# Minibinder design against an Asticcacaulis antitoxin domain protein

The target was an antitoxin Xre/MbcA/ParS toxin-binding domain-containing protein from unclassified Asticcacaulis.

Target sequence: MAHSAVLDQIKRASGGAAATPDFLHLVKIGFPVETLDSVAVEIAPAQSQFLDKIVPRASLARYKSRATNDGVRRLSQQTSERLFRVCSLWFMANDVFHNKDKAWRFLTTPNLMLAERKPWDVALDSEAGGRRVENILGRIQYGAAA

Starting binder: MSKKKRREKFLKAAFTLFRILKMVAKKKGLDTEEFEELFEEMYEKISEDTFDEIFAYLYELMDEVAKEPKKK

Predicted starting complex, target first:
């Protein structure tokens, strides 16, 4: 099958465990710049300022105008990590609430358990902030099940 | 960190990354059914020995999505 042949090629090119990509390496390479547009359309199609929370406007222009070593326009590691956290929380909130409007409201509404800060702002500040928001979503999910 | 905890962390990260790349692929008009079938097959057979395969596949998918020809 084409799937199996492709995996064999990747394994050979990766050169074993030490050379095999892991999560950190995948995000470090950087998402294609198009990822920003795709995410913005999915999460906040009417919110032109959504991308400002993930990437400074000047950096966005630079990303869209320059290719990296492989000829692909890619985000920096820092921006890609922010994008990954935003998407992770978006998917989790939708999995919990089963409603995009409710997920959006949760992520953009100041939360008492986060010192009256918006969950997305807390998550954009740090990886630890993202884990705090994940914990809140987990409590909502399990509490609803109980 | 236990083996089980580490496995759960990797699976969550891999699934999140795949969903991101699928959004990009859909935006570019790529057929995502093939991507989903390949990922689901790998996810069902997941073990510590196959973590590298999943991340290697996601690396190739990211590269394919990024380098997709400008087809009009």
């Amino acid at each position: 099958m084409a799937h199996s042949a492709v995996l064999d090629q990747i394994k050979r090119a990766s050169g074993g465990a030490a050379a095999t990509p892991d999560f950190l390496h995948l995000v470090k390479i950087g998402f294609p710049v198009e990822t920003l547009d795709s995410v913005a359309v999915e999460i906040a199609p009417a919110q032109s300022q959504f991308l400002d929370k993930i990437v400074p406007r000047a950096s966005l222009a630079r990303y869209k105008s320059r290719a990296t070593n492989d000829g692909v326009r890619r985000l920096s590691q820092q921006t890609s990590e922010r994008l990954f956290r935003v998407c992770s929380l978006w998917f989790m909130a939708n999995d919990v609430f089963h409603n995009k409007d409710k997920a959006w409201r949760f992520l953009t509404t100041p939360n008492l358990m986060l010192a009256e800060r918006k969950p997305w702002d807390v998550a954009l500040d740090s990886e630890a902030g993202g884990r705090r928001v994940e914990n809140i979503l987990g409590r909502i999910q399990y509490g609803a099940a109980a | 960190m236990s083996k089980k905890k580490r496995r759960e962390k990797f699976l969550k990260a891999a699934f999140t990354l795949f969903r991101i790349l699928k959004m990009v692929a859909k935006k570019k008009g790529l057929d995502t059914e093939e991507f989903e079938e390949l990922f689901e097959e790998m996810y069902e057979k997941i073990s510590e020995d196959t973590f590298d395969e999943i991340f290697a596949y996601l690396y190739e998918l990211m590269d394919e999505v990024a380098k997709e020809p400008k087809k009009k």

All structures and binding outcomes here were computed, not measured.

## Helix 1 and the surface around target F31

The first step replaced binder I20 with methionine (I20M), and predicted binding was improved. Isoleucine had rested against target F31, F84, C87 and F91. Methionine gave up F91 and reached L83 as the binder shifted, so its longer, flexible chain probably suited this hydrophobic patch better. This became the working design.

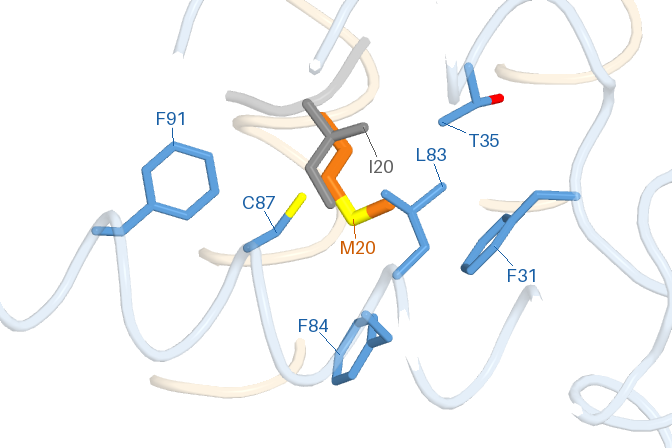
I20M beside target F31, L83, F84, C87 and F91, with the old side chain gray, the new one orange and target residues blue. Dashes in these pictures mark polar contacts in a single prediction; the description keeps to bonds found in a majority of the models.

With K28Y, E33R, F51W and M62L together, predicted binding was far weaker. Binder M62 had lain against target F31, P32 and T35, and binder F51 against target F23. Reshaping either side chain may have spoiled the fit, but the variant could not be placed reliably and no single cause emerged.

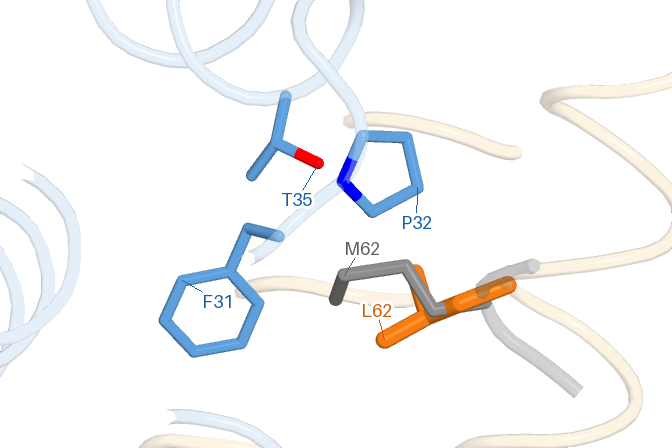
M62L with target F31, P32 and T35.

A13F, V24I, Y57S and K67L gave a design expected to be a weaker binder. The new F13 reached target F23 and F84, I24 added target S38, and L67 stayed on target V72. Binder Y57 had leaned on target A13, whereas serine only grazed V6, Q9 and I10. Losing that ring may have outweighed the gains.

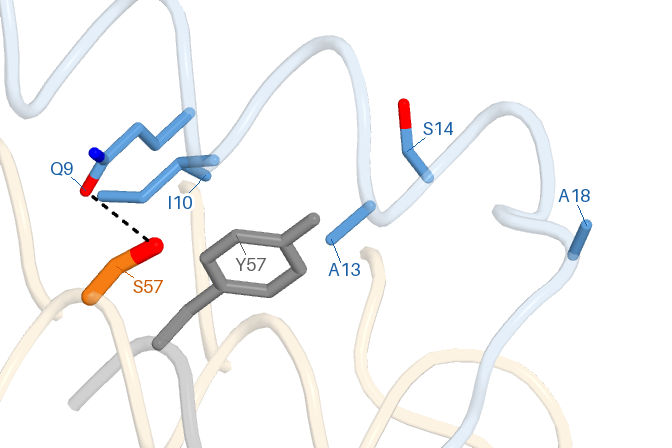
Y57S with target Q9, I10, A13 and S14.

V24Q with E64K sharply reduced predicted binding and left the binder's position uncertain. Binder V24 had touched target T35, and binder E64 target V6. A longer, polar glutamine may have fitted poorly in valine's place, though the charge reversal could also have contributed.

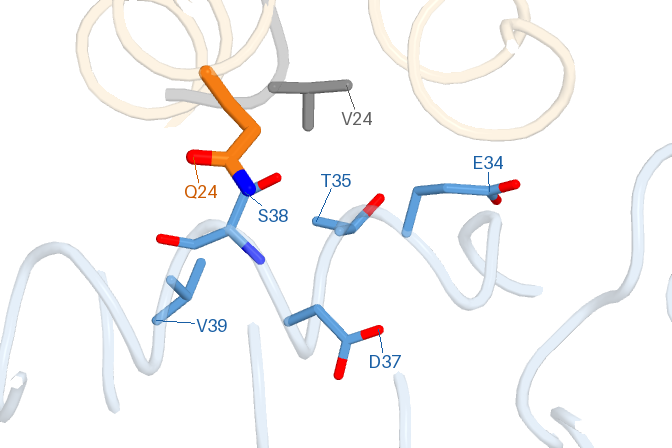
V24Q laid onto the earlier pose, near target E34, T35, S38 and V39.

## Helix 3 and the flanks of the interface

The next step combined A13R, R19K, V24I and D63I, and predicted binding was stronger. Binder R13 lay against target F23 and F84, and I24 touched target E34 as well as T35. K19 kept target F91 but lost the salt bridge to target D95. I63 traded a salt bridge with target R74 for contact with P32 and V72. The added nonpolar contact plausibly repaid the lost charge pairs, though no replacement was isolated. All four entered the working design.

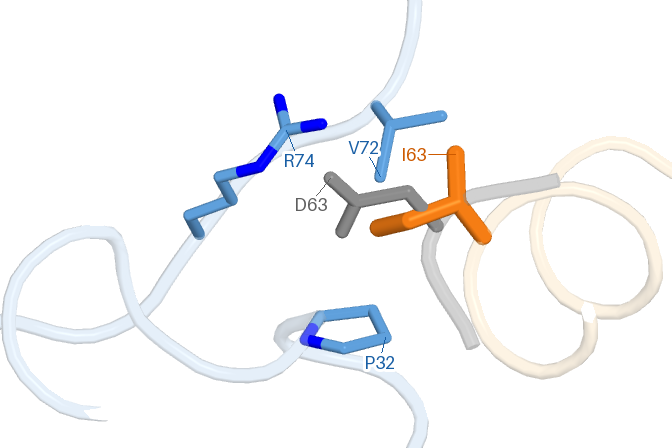
D63I with target P32, V72 and R74.

After M23E, E37S, E53Q and F55R, predicted binding was much weaker. No dependable model of the complex emerged. Binder M23 had touched target V39, E42 and F91, and binder F55 target F23. Both hydrophobic sites received a charge, and the glutamate would have faced target E42, making these replacements the likeliest culprits.

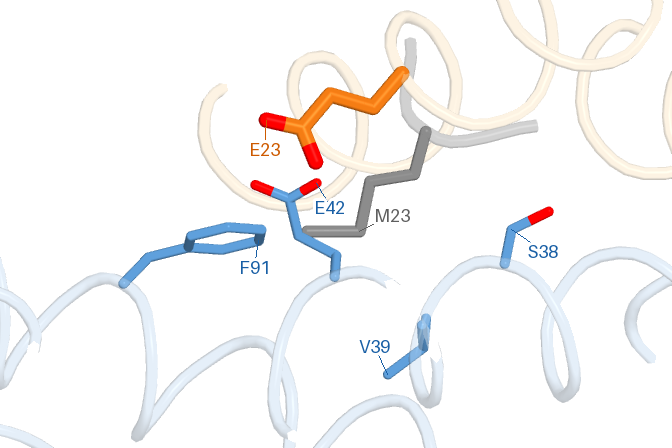
M23E laid onto the earlier pose, near target S38, V39, E42 and F91.

D52Y alone greatly reduced predicted binding. Aspartate had touched only target D22, while tyrosine spread over P21, D22, F23 and L26. Meanwhile binder F55 moved from target F23 to L26, and binder M62 lost target F31. The bulky ring seemed to win its contacts by displacing better ones.

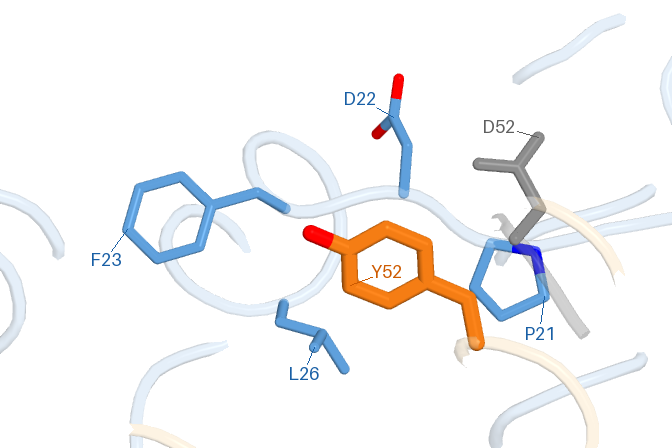
D52Y with target P21, D22, F23 and L26, the old binder laid onto the new pose.

For R13P with K67L, predicted binding was weaker. L67 kept target V72, but P13 held only target F84, and binder L17 lost both target F23 and F84. Proline lacks the amide hydrogen needed for helical hydrogen bonding and may have distorted helix 1.

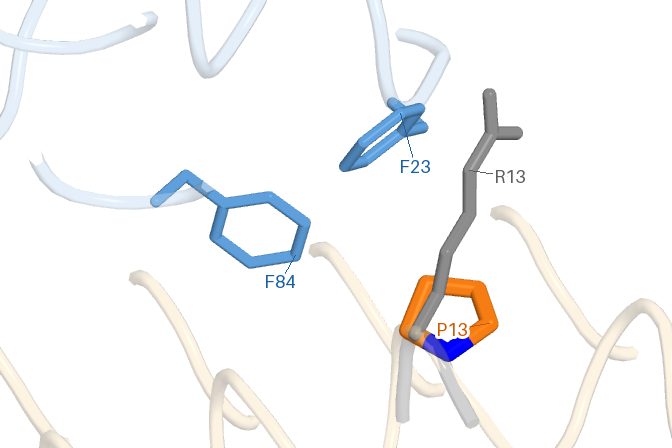
R13P with target F23 and F84.

K67R left predicted binding essentially unchanged. Arginine kept lysine's contact with target V72 and added a salt bridge and a backbone hydrogen bond to target D70. Such bonds at an interface edge compete with water, which may explain the lack of benefit. The working design kept K67.

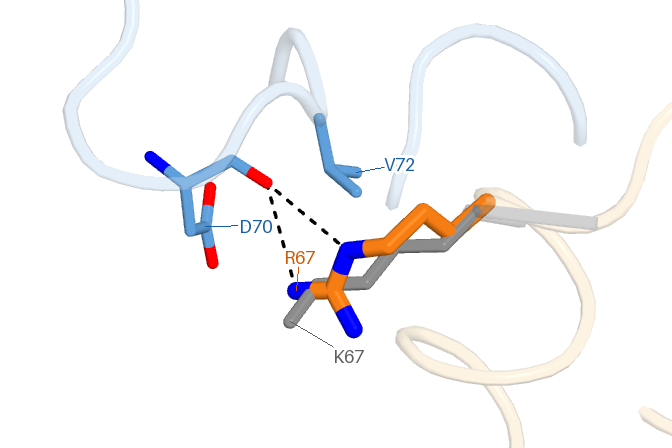
K67R with target D70 and V72.

## Helix 2 and the outer contacts

L17K, L38Y, E41R and A66G produced what was expected to be a far weaker binder, with no settled position on the target. Binder L17 had sat among target F23, F31 and F84, where a lysine charge would probably be costly to bury. Tyrosine also added bulk beside target H3, and glycine removed the side chain touching target P32 and E34, so the cause may have been shared.

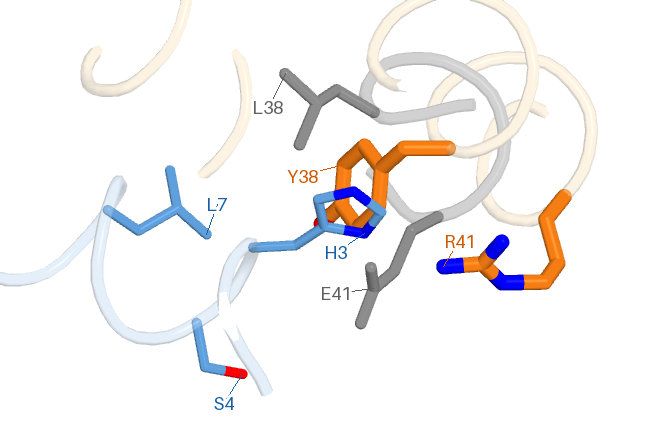
L38Y and E41R laid onto the earlier pose, near target H3, S4 and L7.

E60Q made no real difference to predicted binding. Glutamine touched target I10 just as glutamate had, suggesting that the charge mattered little there. It was not carried forward.

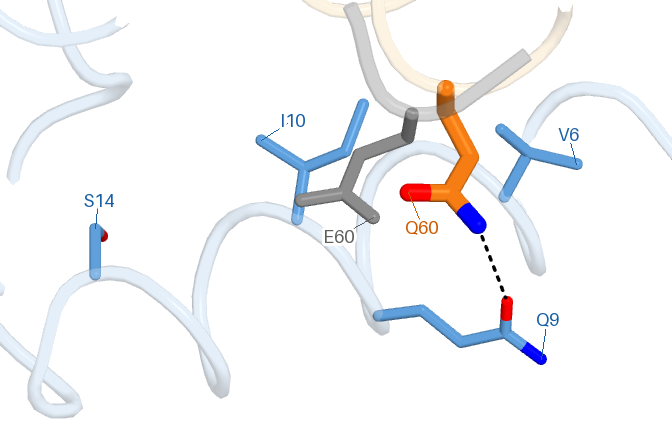
E60Q with target V6, Q9, I10 and S14.

With K28S, predicted binding was reduced. Lysine had only brushed target E34, and serine made no lasting contact. Farther along the helix, binder L17 lost target F23 and F84. Attraction to E34, or lysine's greater preference for a helix, may have steadied the arrangement, but so faint a contact did not clearly explain the result.

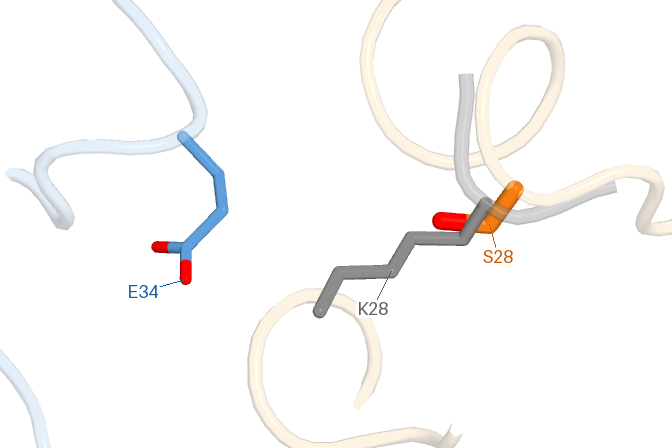
K28S with target E34.

M23L with K72Q was expected to be a stronger binder. Leucine kept methionine's partners, target V39, E42 and F91, while binder position 72 stayed off the target and binder K26 lost its salt bridge to E42. The less flexible leucine may have settled more readily, though the contacts showed no clear reason. Both replacements joined the working design.

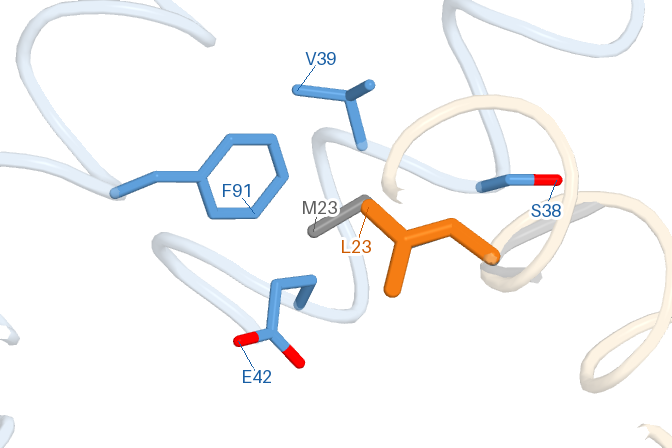
M23L with target S38, V39, E42 and F91.

## Helix 3 and the target stretch from F23 to P32

Y59N with M62E left predicted binding far weaker. Binder Y59 had covered target L26, I29, G30 and F31, hydrogen bonding to the G30 backbone and to R74. Asparagine only skimmed target H25 and L26. Glutamate lost the contacts that methionine had made with target F31 and P32, so much of this hydrophobic surface was probably left uncovered.

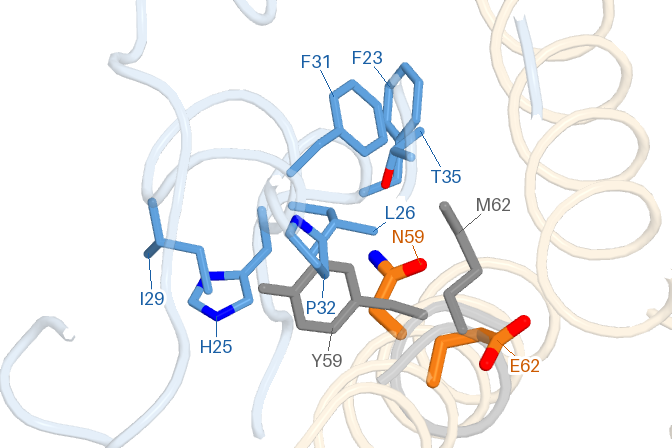
Y59N and M62E with target H25, L26, I29, F31 and P32.

Pairing F15Y with M62E also reduced predicted binding steeply. Binder position 15 had no steady partner in either form. E62 again failed to hold target F31 and P32, the binder shifted, and its L17 lost target F23 and F84. With Y59 intact this time, the charge at 62 was the most plausible cause.

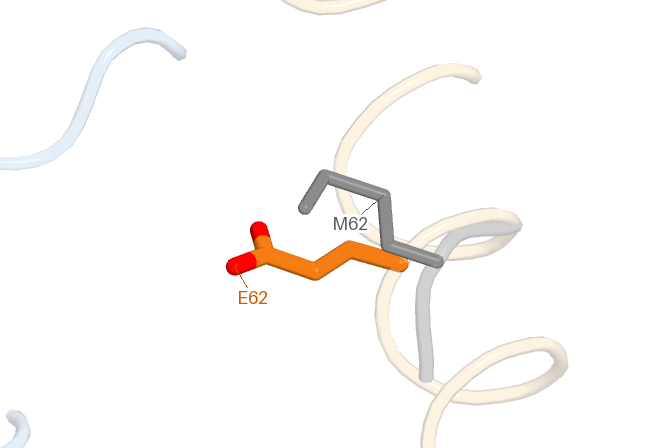
M62E, with the old binder laid onto the new pose and no target residue close enough to be drawn.

Under K19M, D52R, F55M and Y59D, predicted binding was much weaker. The complex could not be modelled with confidence. The step removed the binder rings facing target F23 and L26 and put an acid in place of Y59, which probably mattered, although the changes beside target F91 and D22 could not be excluded.

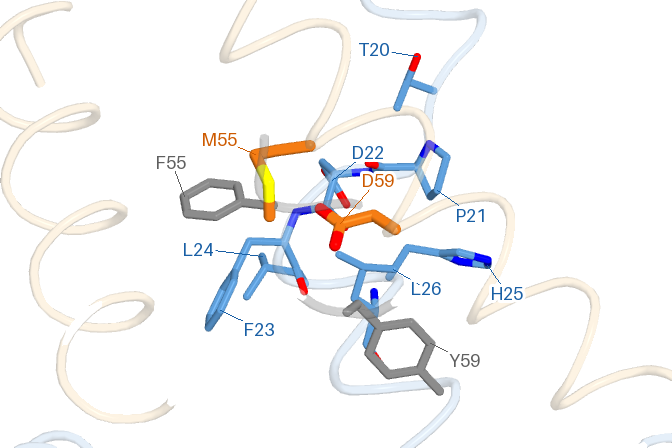
Y59D and F55M laid onto the earlier pose, near target D22, F23, H25 and L26.

F10N, R13L, F55Q and I63K yielded a design expected to be a much weaker binder. Binder position 10 stayed off the target, L13 kept target F23 and F84, and Q55 still touched F23, now with a polar group. K63 lost target P32 and V72 and brought a positive charge close to target R74. Repulsion and poorer hydrophobic cover were both plausible causes.

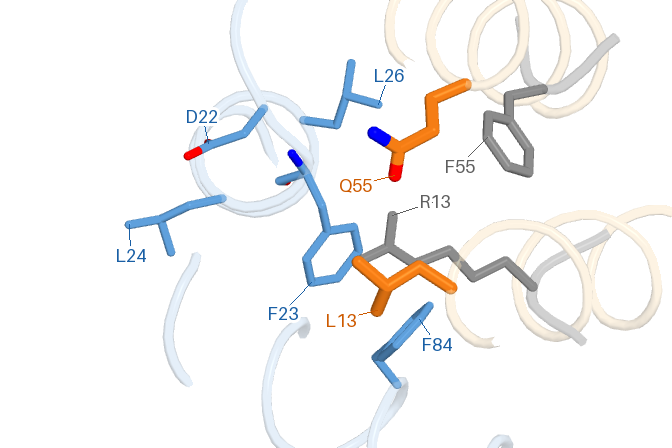
R13L and F55Q with target D22, F23, L26 and F84.

## What the target wants from a binder

The best design carried A13R, R19K, I20M, M23L, V24I, D63I and K72Q. Its predicted binding was far stronger than that of the starting binder, and its interface was modelled with confidence.

Final binder: MSKKKRREKFLKRAFTLFKMLKLIAKKKGLDTEEFEELFEEMYEKISEDTFDEIFAYLYELMIEVAKEPKKQ

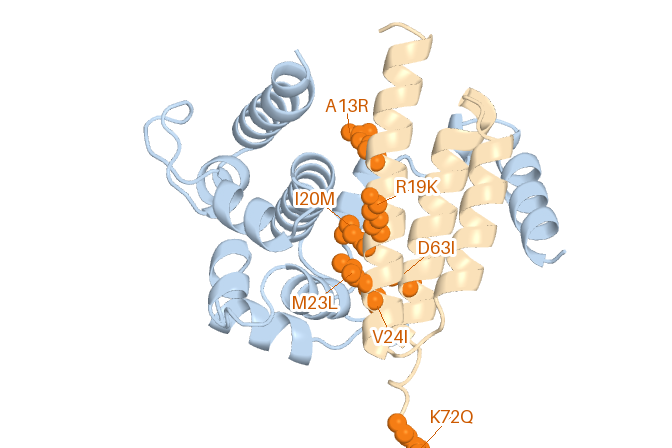
The final complex, with the target pale blue, the binder pale orange and the side chains that differ from the start as orange spheres.

The predictions favored a largely nonpolar face on binder helix 1. T16, L17 and M20 covered the patch formed by target F23, F31, F84, C87 and F91, with methionine at 20 the one gain traced to a single replacement. L23 lay against target V39 and F91, and I24 against T35. Long, basic side chains lined this face: binder R13 on target F23 and F84, K19 on F91, and K12 paired with E134. Lysine was also preferred to serine at binder position 28.

On binder helix 3, the predictions favored aromatic rings at 55, 57 and 59, with Y59 supplying both hydrophobic cover and hydrogen bonds. They also favored methionine at 62 against target F31 and P32, and isoleucine at 63 against target P32 and V72. Most of these preferences came from combined replacements and were correspondingly less certain.

The predictions argued against a bulky ring at binder position 52, proline at 13, charges at 17, 23, 55, 59 or 62, and a positive charge at 63 facing target R74. An extra salt bridge at the edge brought no predicted gain, and the designs that fared best kept the target's hydrophobic surface covered.